# Tuning a minibinder against a Persicobacter outer membrane protein

The target is an outer membrane protein beta-barrel domain-containing protein from Persicobacter.

Target sequence: MKKIIVFVLSLMISAFAQAETQATSQSTKAQGNLELGMRLSVAPGISGVYQLGGPQSVEGLLQFKGGATIVTGLYRYNFGLISPEVPGLSWYAGAGAHTKIINGATVGIDGIIGLQYDFDEIPLNISMDWKPAFDIFGPGGGDFHADDIAISVRFKF

Starting binder sequence: DERAELLLELAEHPEELFEAGIEIADEADPDNPFEVAFRSFEAAGDFVGRAIDIYRRLREVDEAQ

Folding the sequences together gives this model.
């Protein structure tokens, strides 16, 4: 577990350093579509978001709770600014599926709704969302989890 | 080298934030579902504030040369 955390943190640090190097050497307005960071919740983990060129994005989550590893894929839609007086603050909703791995695989579905703030000064955003999850197949089938309220911090590449 | 020192400082912050997130999840009252969110927002805000400061200092070092 410690080696996995160090490996993931090393990837995030390398990606951040790569983004900083590109800004220094190329001096271009090239904006990547990838956001990588951390999800802080009752099931903390790693979050990656890939922007699909419009209001759509895909989010992948690797979460850890109670000895289980939870891998989630989400399709998200950004509905734009909540208020024109707060540029950078938008909201999104989406849906997806997860697999929970402990002593066997549990598979389920997820919803998500949240707020995202994109900073002007650095290639970074912060989000707050709620991700209800329903386990359908496997050892945990029939369980509903409504406690995943999270803060995420992501670097943009 | 000042640039190298700032990059090392930046590399240490993601680990600190993740460890704080694990502690928050372990220590939180399960009967208060918003406790984790509040404490996580505080930790994330601190992380972002430090990141902005480091990024600004890196720009200042680059411009001074």
């Amino acid at each position: 577990m410690k080696k996995i955390i160090v490996f993931v943190l090393s990837l995030m640090i390398s990606a951040f350093a790569q983004a900083e190097t590109q800004a220094t050497s190329q001096s271009t307005k090239a904006q990547g579509n990838l956001e990588l960071g951390m999800r802080l919740s009752v099931a903390p983990g790693i979050s990656g978001v890939y922007q699909l060129g419009g209001p759509q994005s895909v989010e992948g989550l690797l979460q850890f709770k109670g000895g289980a590893t939870i891998v989630t894929g989400l399709y998200r839609y950004n509905f734009g600014l909540i208020s024109p007086e707060v540029p950078g603050l938008s909201w999104y909703a989406g849906a997806g599926a997860h697999t929970k791995i402990i002593n066997g695989a549990t598979v389920g579905i997820d919803g998500i709704i949240g707020l995202q703030y994109d900073f002007d000064e650095i290639p970074l955003n912060i989000s707050m969302d709620w991700k209800p999850a329903f386990d359908i197949f496997g050892p945990g089938g029939g369980d509903f989890h409504a406690d995943d309220i999270a803060i995420s911090v992501r670097f943009k590449f | 080298d000042e640039r190298a020192e700032l990059l090392l400082e930046l590399a240490e912050h993601p680990e600190e934030l993740f460890e704080a997130g694990i502690e928050i999840a372990d220590e939180a009252d399960p009967d208060n579902p918003f406790e984790v969110a509040f404490r996580s927002f505080e930790a994330a805000g601190d992380f972002v504030g430090r990141a902005i400061d480091i990024y600004r200092r890196l720009r200042e070092v680059d411009e001074a040369q």

All structures and outcomes here are computed predictions, not experimental measurements.

## Mutant 1: F34Y

Relative to the starting design, our first reference, F34Y is predicted to bind about the same. Phe34, in the binder's second helix, rests against target Ile149, and tyrosine does likewise. The ring they share seems to supply the contact, with no evident benefit from the hydroxyl. Phe34 stays.

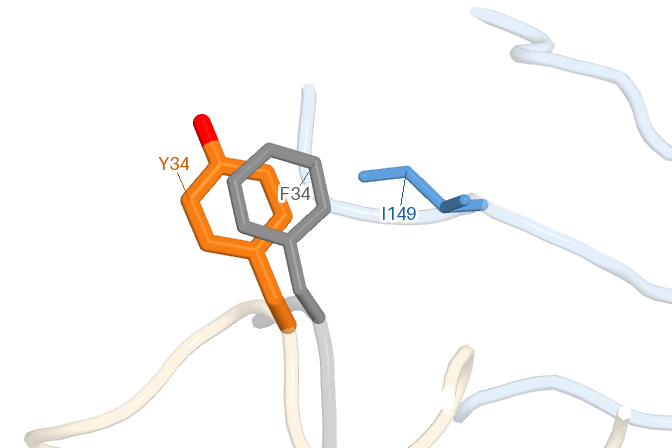
F34Y beside target Ile149, with the old side chain in gray, the new one in orange and the target in blue. In every panel, a dashed line is a polar contact in that particular model; some don't hold up in repeat predictions, and the text doesn't count them.

## Mutant 2: F18W

The F18W mutant looks, in the prediction, like a better binder than the reference. Phe18, in the binder's first helix, touches target Ile5, Met38 and Gly45. Tryptophan keeps these partners and also reaches target Pro44. Elsewhere, binder Ile22 now meets that same proline, and binder Leu58 meets target Glu20.

The larger indole ring plausibly covers more of this nonpolar patch. F18W is carried forward into the new reference.

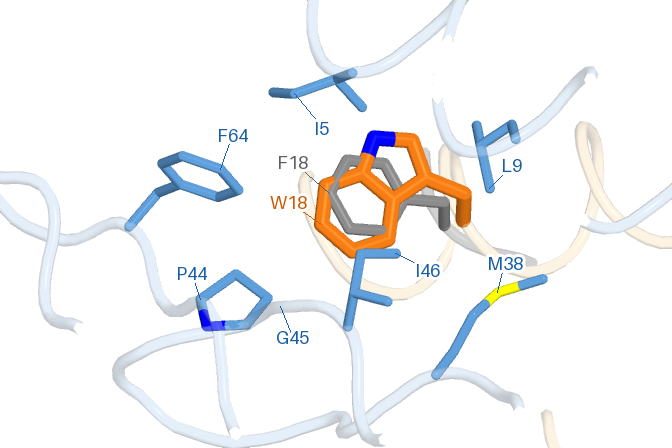
F18W among target Ile5, Leu9, Met38, Pro44, Gly45, Ile46 and Phe64.

## Mutant 3: I22L

With I22L in place, the binder is predicted to hold the target much as before. Leucine, an isomer of isoleucine, leans on target Pro44 from the first helix just as Ile22 does. The salt bridge from binder Arg3 to target Glu20 disappears at no apparent cost, which suggests that it contributes little. The reference keeps Ile22.

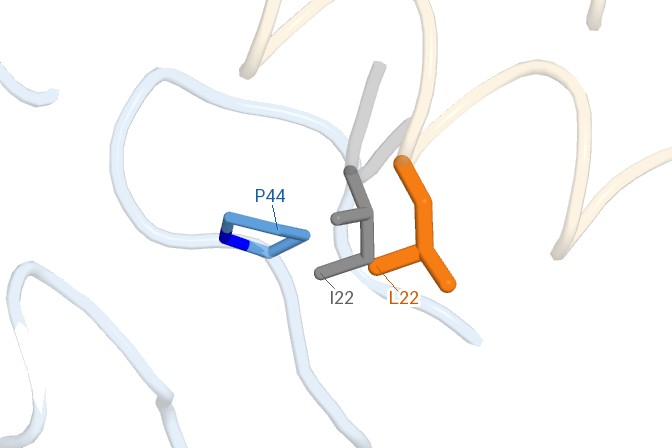
I22L next to target Pro44.

## Mutant 4: P14T

The computed effect of P14T on binding, judged against the reference, is a large improvement. Pro14, in the binder's first helix, lies against target Ile13, whereas threonine lies against target Leu9. Binder Leu10 gains a contact with target Phe155, and binder Leu58 lets go of target Glu20.

Proline restricts the backbone and has no amide hydrogen to donate, so replacing it may let the helix settle better on the target. The gain need not come from the threonine's own contact. P14T joins F18W in the reference.

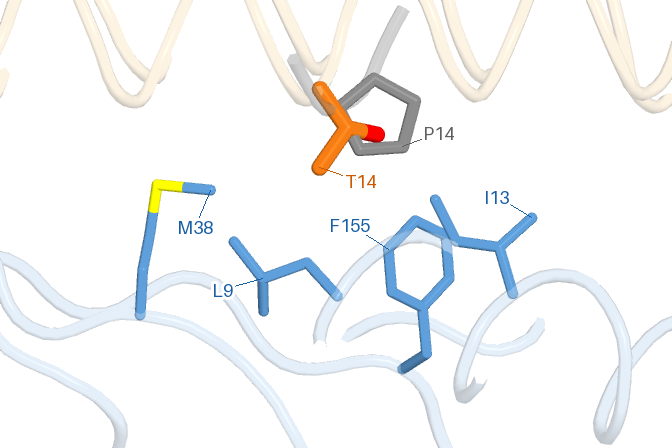
P14T with target Leu9, Ile13, Met38 and Phe155.

## Mutant 5: S40N

From what the model predicts, S40N likely has little effect on binding. Ser40, in the binder's second helix, sits against target Leu40 and Ile151. Asparagine retains both and adds a hydrogen bond to the backbone of Leu40. Binder Trp18 also reaches that leucine, while binder Thr14 loses target Leu9.

A new hydrogen bond need not be a net gain, since polar groups must shed water to form it. Ser40 is retained.

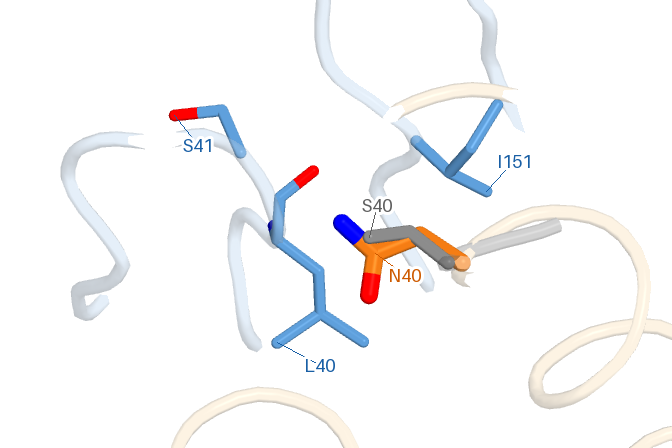
S40N near target Leu40, Ser41 and Ile151.

## Mutant 6: D31G

If the binder is changed by D31G, it is expected to bind about as strongly. Position 31 lies in a binder loop, and neither aspartate nor glycine makes a lasting contact with the target. Losing a charge and adding flexibility seem to matter little here, and the reference is unchanged.

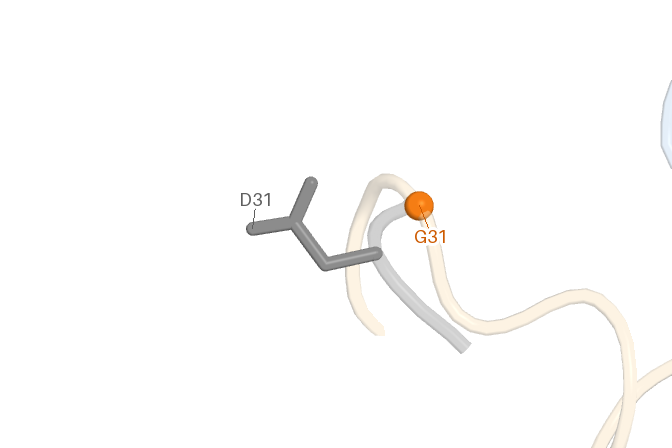
D31G, with no target residue close enough to be drawn.

## Mutant 7: I22Y

Relative to the reference, I22Y is predicted to bind worse. Tyrosine still touches target Pro44, as isoleucine does, but binder Trp18, a helical turn away, no longer reaches that proline. One reading is that the bulky, rigid ring fits poorly in a space that accepts isoleucine or leucine. Ile22 stays.

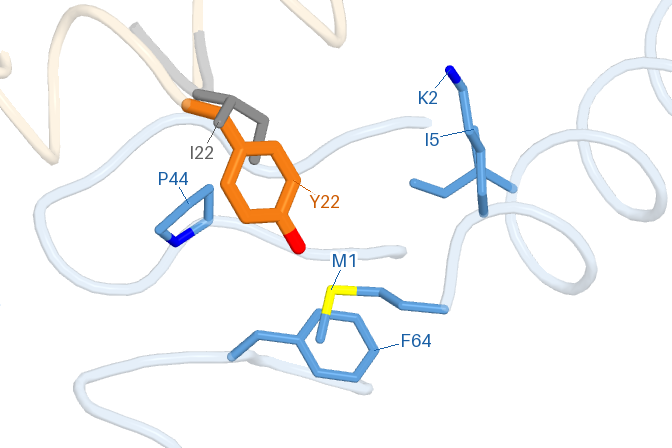
I22Y with target Met1, Lys2, Ile5, Pro44 and Phe64.

## Mutant 8: V48L

As modelled, V48L looks like neither a better nor a worse binder than the reference. Val48, in the binder's second helix, contacts target Phe119, and the longer leucine extends to target Ile126 as well. Binder Tyr55 picks up target Leu124, while binder Thr14 parts from target Leu9. Extra nonpolar contact does not automatically improve a design, and the change is set aside.

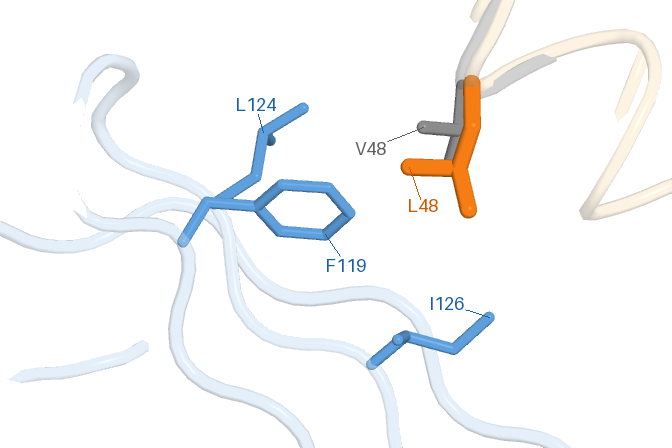
V48L beside target Phe119, Leu124 and Ile126.

## Mutant 9: R3L

Once R3L is introduced, the binder is predicted to hold the target more loosely. In the current reference, Arg3, near the start of the binder's first helix, only grazes target Glu20 and Thr21. Leucine instead brushes target Phe16. Binder Tyr55 loses its contact with that phenylalanine, and binder Thr14 loses target Leu9.

The contacts at position 3 are faint before and after, so they offer no clear explanation. Arg3 remains.

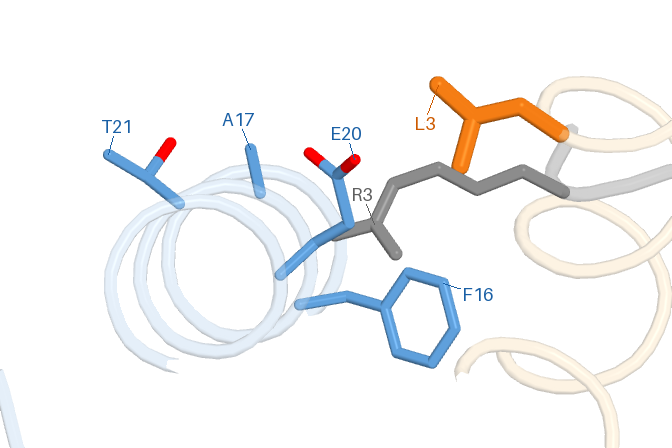
R3L with target Phe16, Ala17, Glu20 and Thr21.

## Mutant 10: L17I

The predicted effect of L17I on binding, judged against the reference, is a reduction. From the binder's first helix, Leu17 nestles against the target strand residues Met38, Leu40 and Val153. Isoleucine keeps Met38 and Leu40 but misses Val153. Binder Trp18 gains target Leu9, and binder Tyr55 loses target Phe16.

The two side chains are equal in size and similarly hydrophobic, so shape is the likely cause: isoleucine branches closer to the backbone and may fill this site less well. Leu17 is kept.

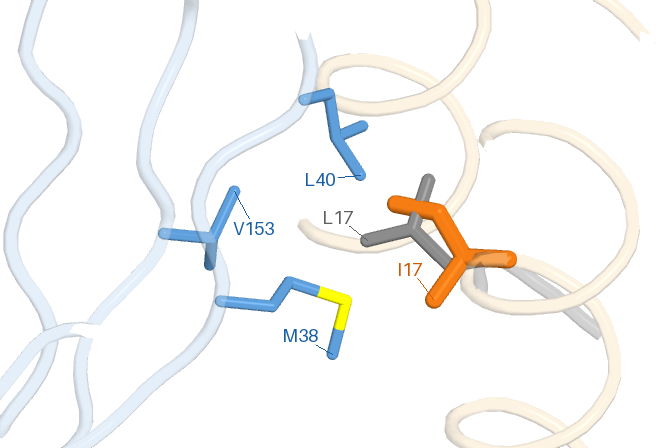
L17I against target Met38, Leu40 and Val153.

## Mutant 11: R3V

According to the prediction, R3V likely leaves binding about the same. The light touch of binder Arg3 on target Glu20 and Thr21 gives way to no stable contact, and the binder shifts its position. Binder Thr14, Trp18 and Tyr55 lose target Leu9, Ile5 and Phe16, respectively.

Compare R3L, which also removes the charge and loses the same Thr14 and Tyr55 contacts. Those losses alone evidently cannot account for its poorer result. The reference keeps Arg3.

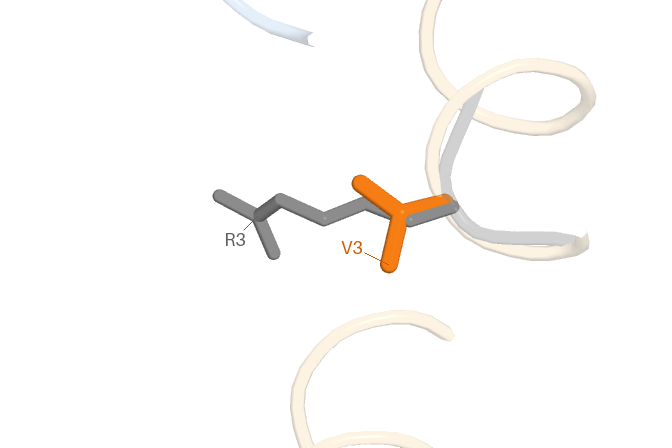
R3V, with the old binder laid onto the new pose and no target residue near enough to be drawn.

## Mutant 12: I22A

If the binder carries I22A, it is expected to bind about as strongly as the reference. Alanine gives up the contact with target Pro44, and binder Trp18 loses that proline too.

Contact with Pro44 from these positions therefore appears dispensable. The penalty for I22Y more likely reflects accommodating tyrosine than losing the Trp18 contact. Ile22 again stays.

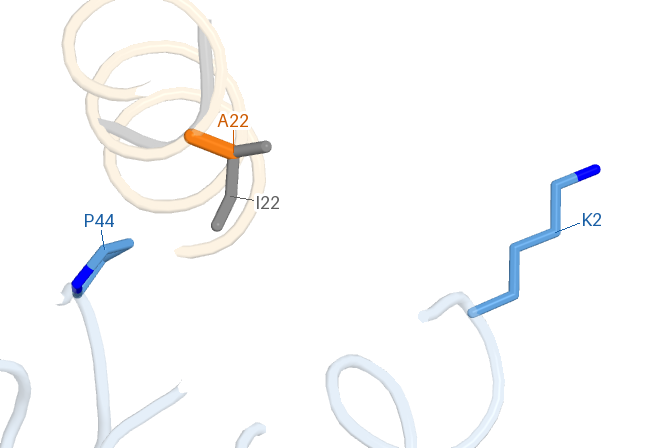
I22A near target Lys2 and Pro44.

## Mutant 13: V36D

Relative to the reference, V36D is expected to bind far worse. Val36, in the binder's second helix, fits against the target loop residues Ser41 and Val42, whereas aspartate hardly reaches Val42. Nearby, binder Pro33 loses target Asp147, and binder Ala37 loses target Ile149.

Burying a carboxylate without a compensating partner is costly, and this may loosen the whole beginning of the helix from the target. Val36 is retained.

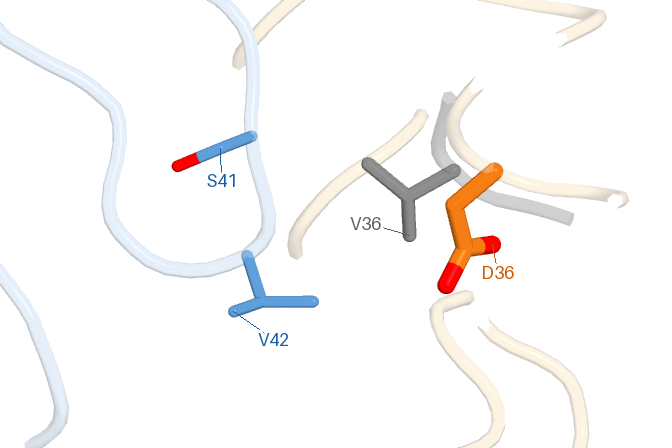
V36D beside target Ser41 and Val42.

## Mutant 14: F41L

The F41L mutant looks about level with the reference in predicted binding. Phe41, in the binder's second helix, spans target Ile126 and Ile151, while leucine reaches only Ile151. A smaller hydrophobic side chain apparently suffices, but it offers no advantage, so Phe41 stays.

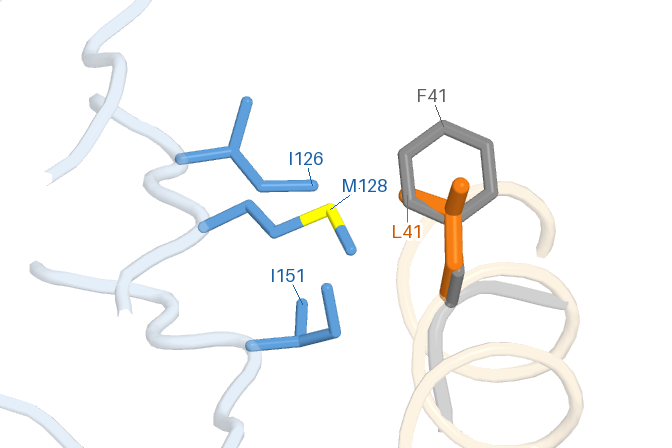
F41L with target Ile126, Met128 and Ile151.

## Mutant 15: S40R

Once S40R is made, the modelled binder holds the target much more loosely. Arginine keeps serine's contact with target Leu40 but trades target Ile151 for Ser41, forming a hydrogen bond to its backbone. Binder Pro33 separates from target Asp147 and Ile149, and binder Phe34 also loses Ile149.

Since asparagine is tolerated here, polarity alone is unlikely to be the problem. Arginine's length and charge may pry this end of the second helix away. Ser40 remains.

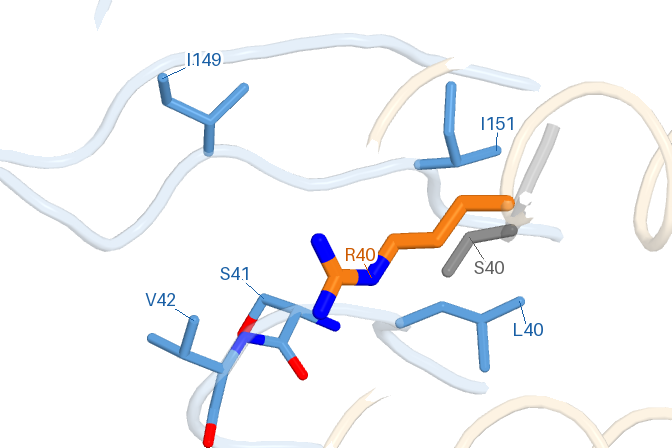
S40R among target Leu40, Ser41, Val42, Ile149 and Ile151.

## Mutant 16: R59W

The computed effect of R59W on binding, judged against the reference, is roughly neutral. Arg59, late in the binder's second helix, only skims target Glu121, and tryptophan rests on target Ser27 instead. A small polar partner probably offers a large ring little nonpolar surface to bury. The change is not kept.

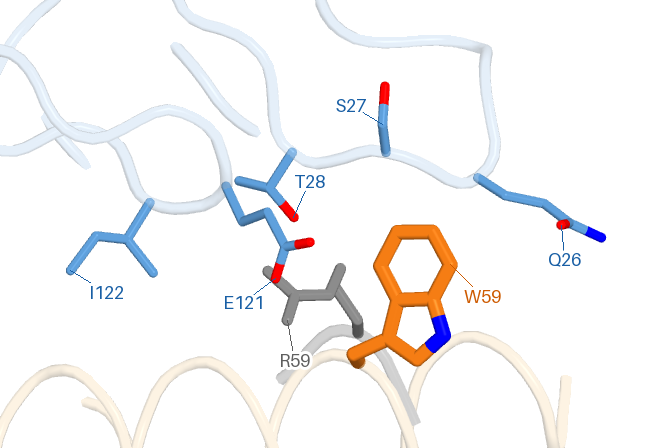
R59W with target Gln26, Ser27, Thr28, Glu121 and Ile122.

## What this target wants from a binder

The best design combines F18W and P14T and is predicted to bind far better than the starting design, with a confidently modelled interface.

Final binder sequence: DERAELLLELAEHTEELWEAGIEIADEADPDNPFEVAFRSFEAAGDFVGRAIDIYRRLREVDEAQ

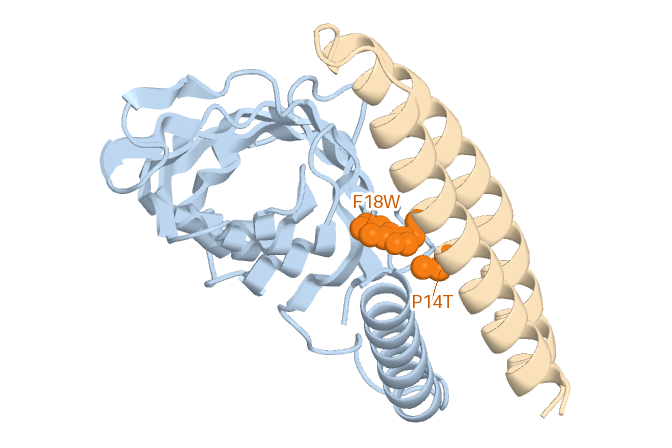
The whole final complex, with the target in pale blue, the binder in pale orange and the changed side chains, Thr14 and Trp18, as orange spheres.

The predictions favor a largely nonpolar face built from both binder helices. On the first, they prefer threonine to proline at 14, leucine to isoleucine at 17 against target Met38, Leu40 and Val153, and the broad ring of tryptophan at 18.

On the second helix, they favor nonpolar valine at 36 and a compact, uncharged residue, serine or asparagine, at 40. There is more latitude at 34 (phenylalanine or tyrosine), 41 (phenylalanine or leucine) and 48 (valine or leucine). Binder Phe47, Ile52 and Tyr55 extend the hydrophobic face, although no mutant tests them.

Above all, the predictions argue against aspartate at 36 and arginine at 40, both of which bring charge into closely fitted sites. They also disfavor tyrosine at 22 and, for unclear reasons, leucine at 3. A change is best judged by how the whole interface responds, since an added contact or hydrogen bond often brings no predicted gain.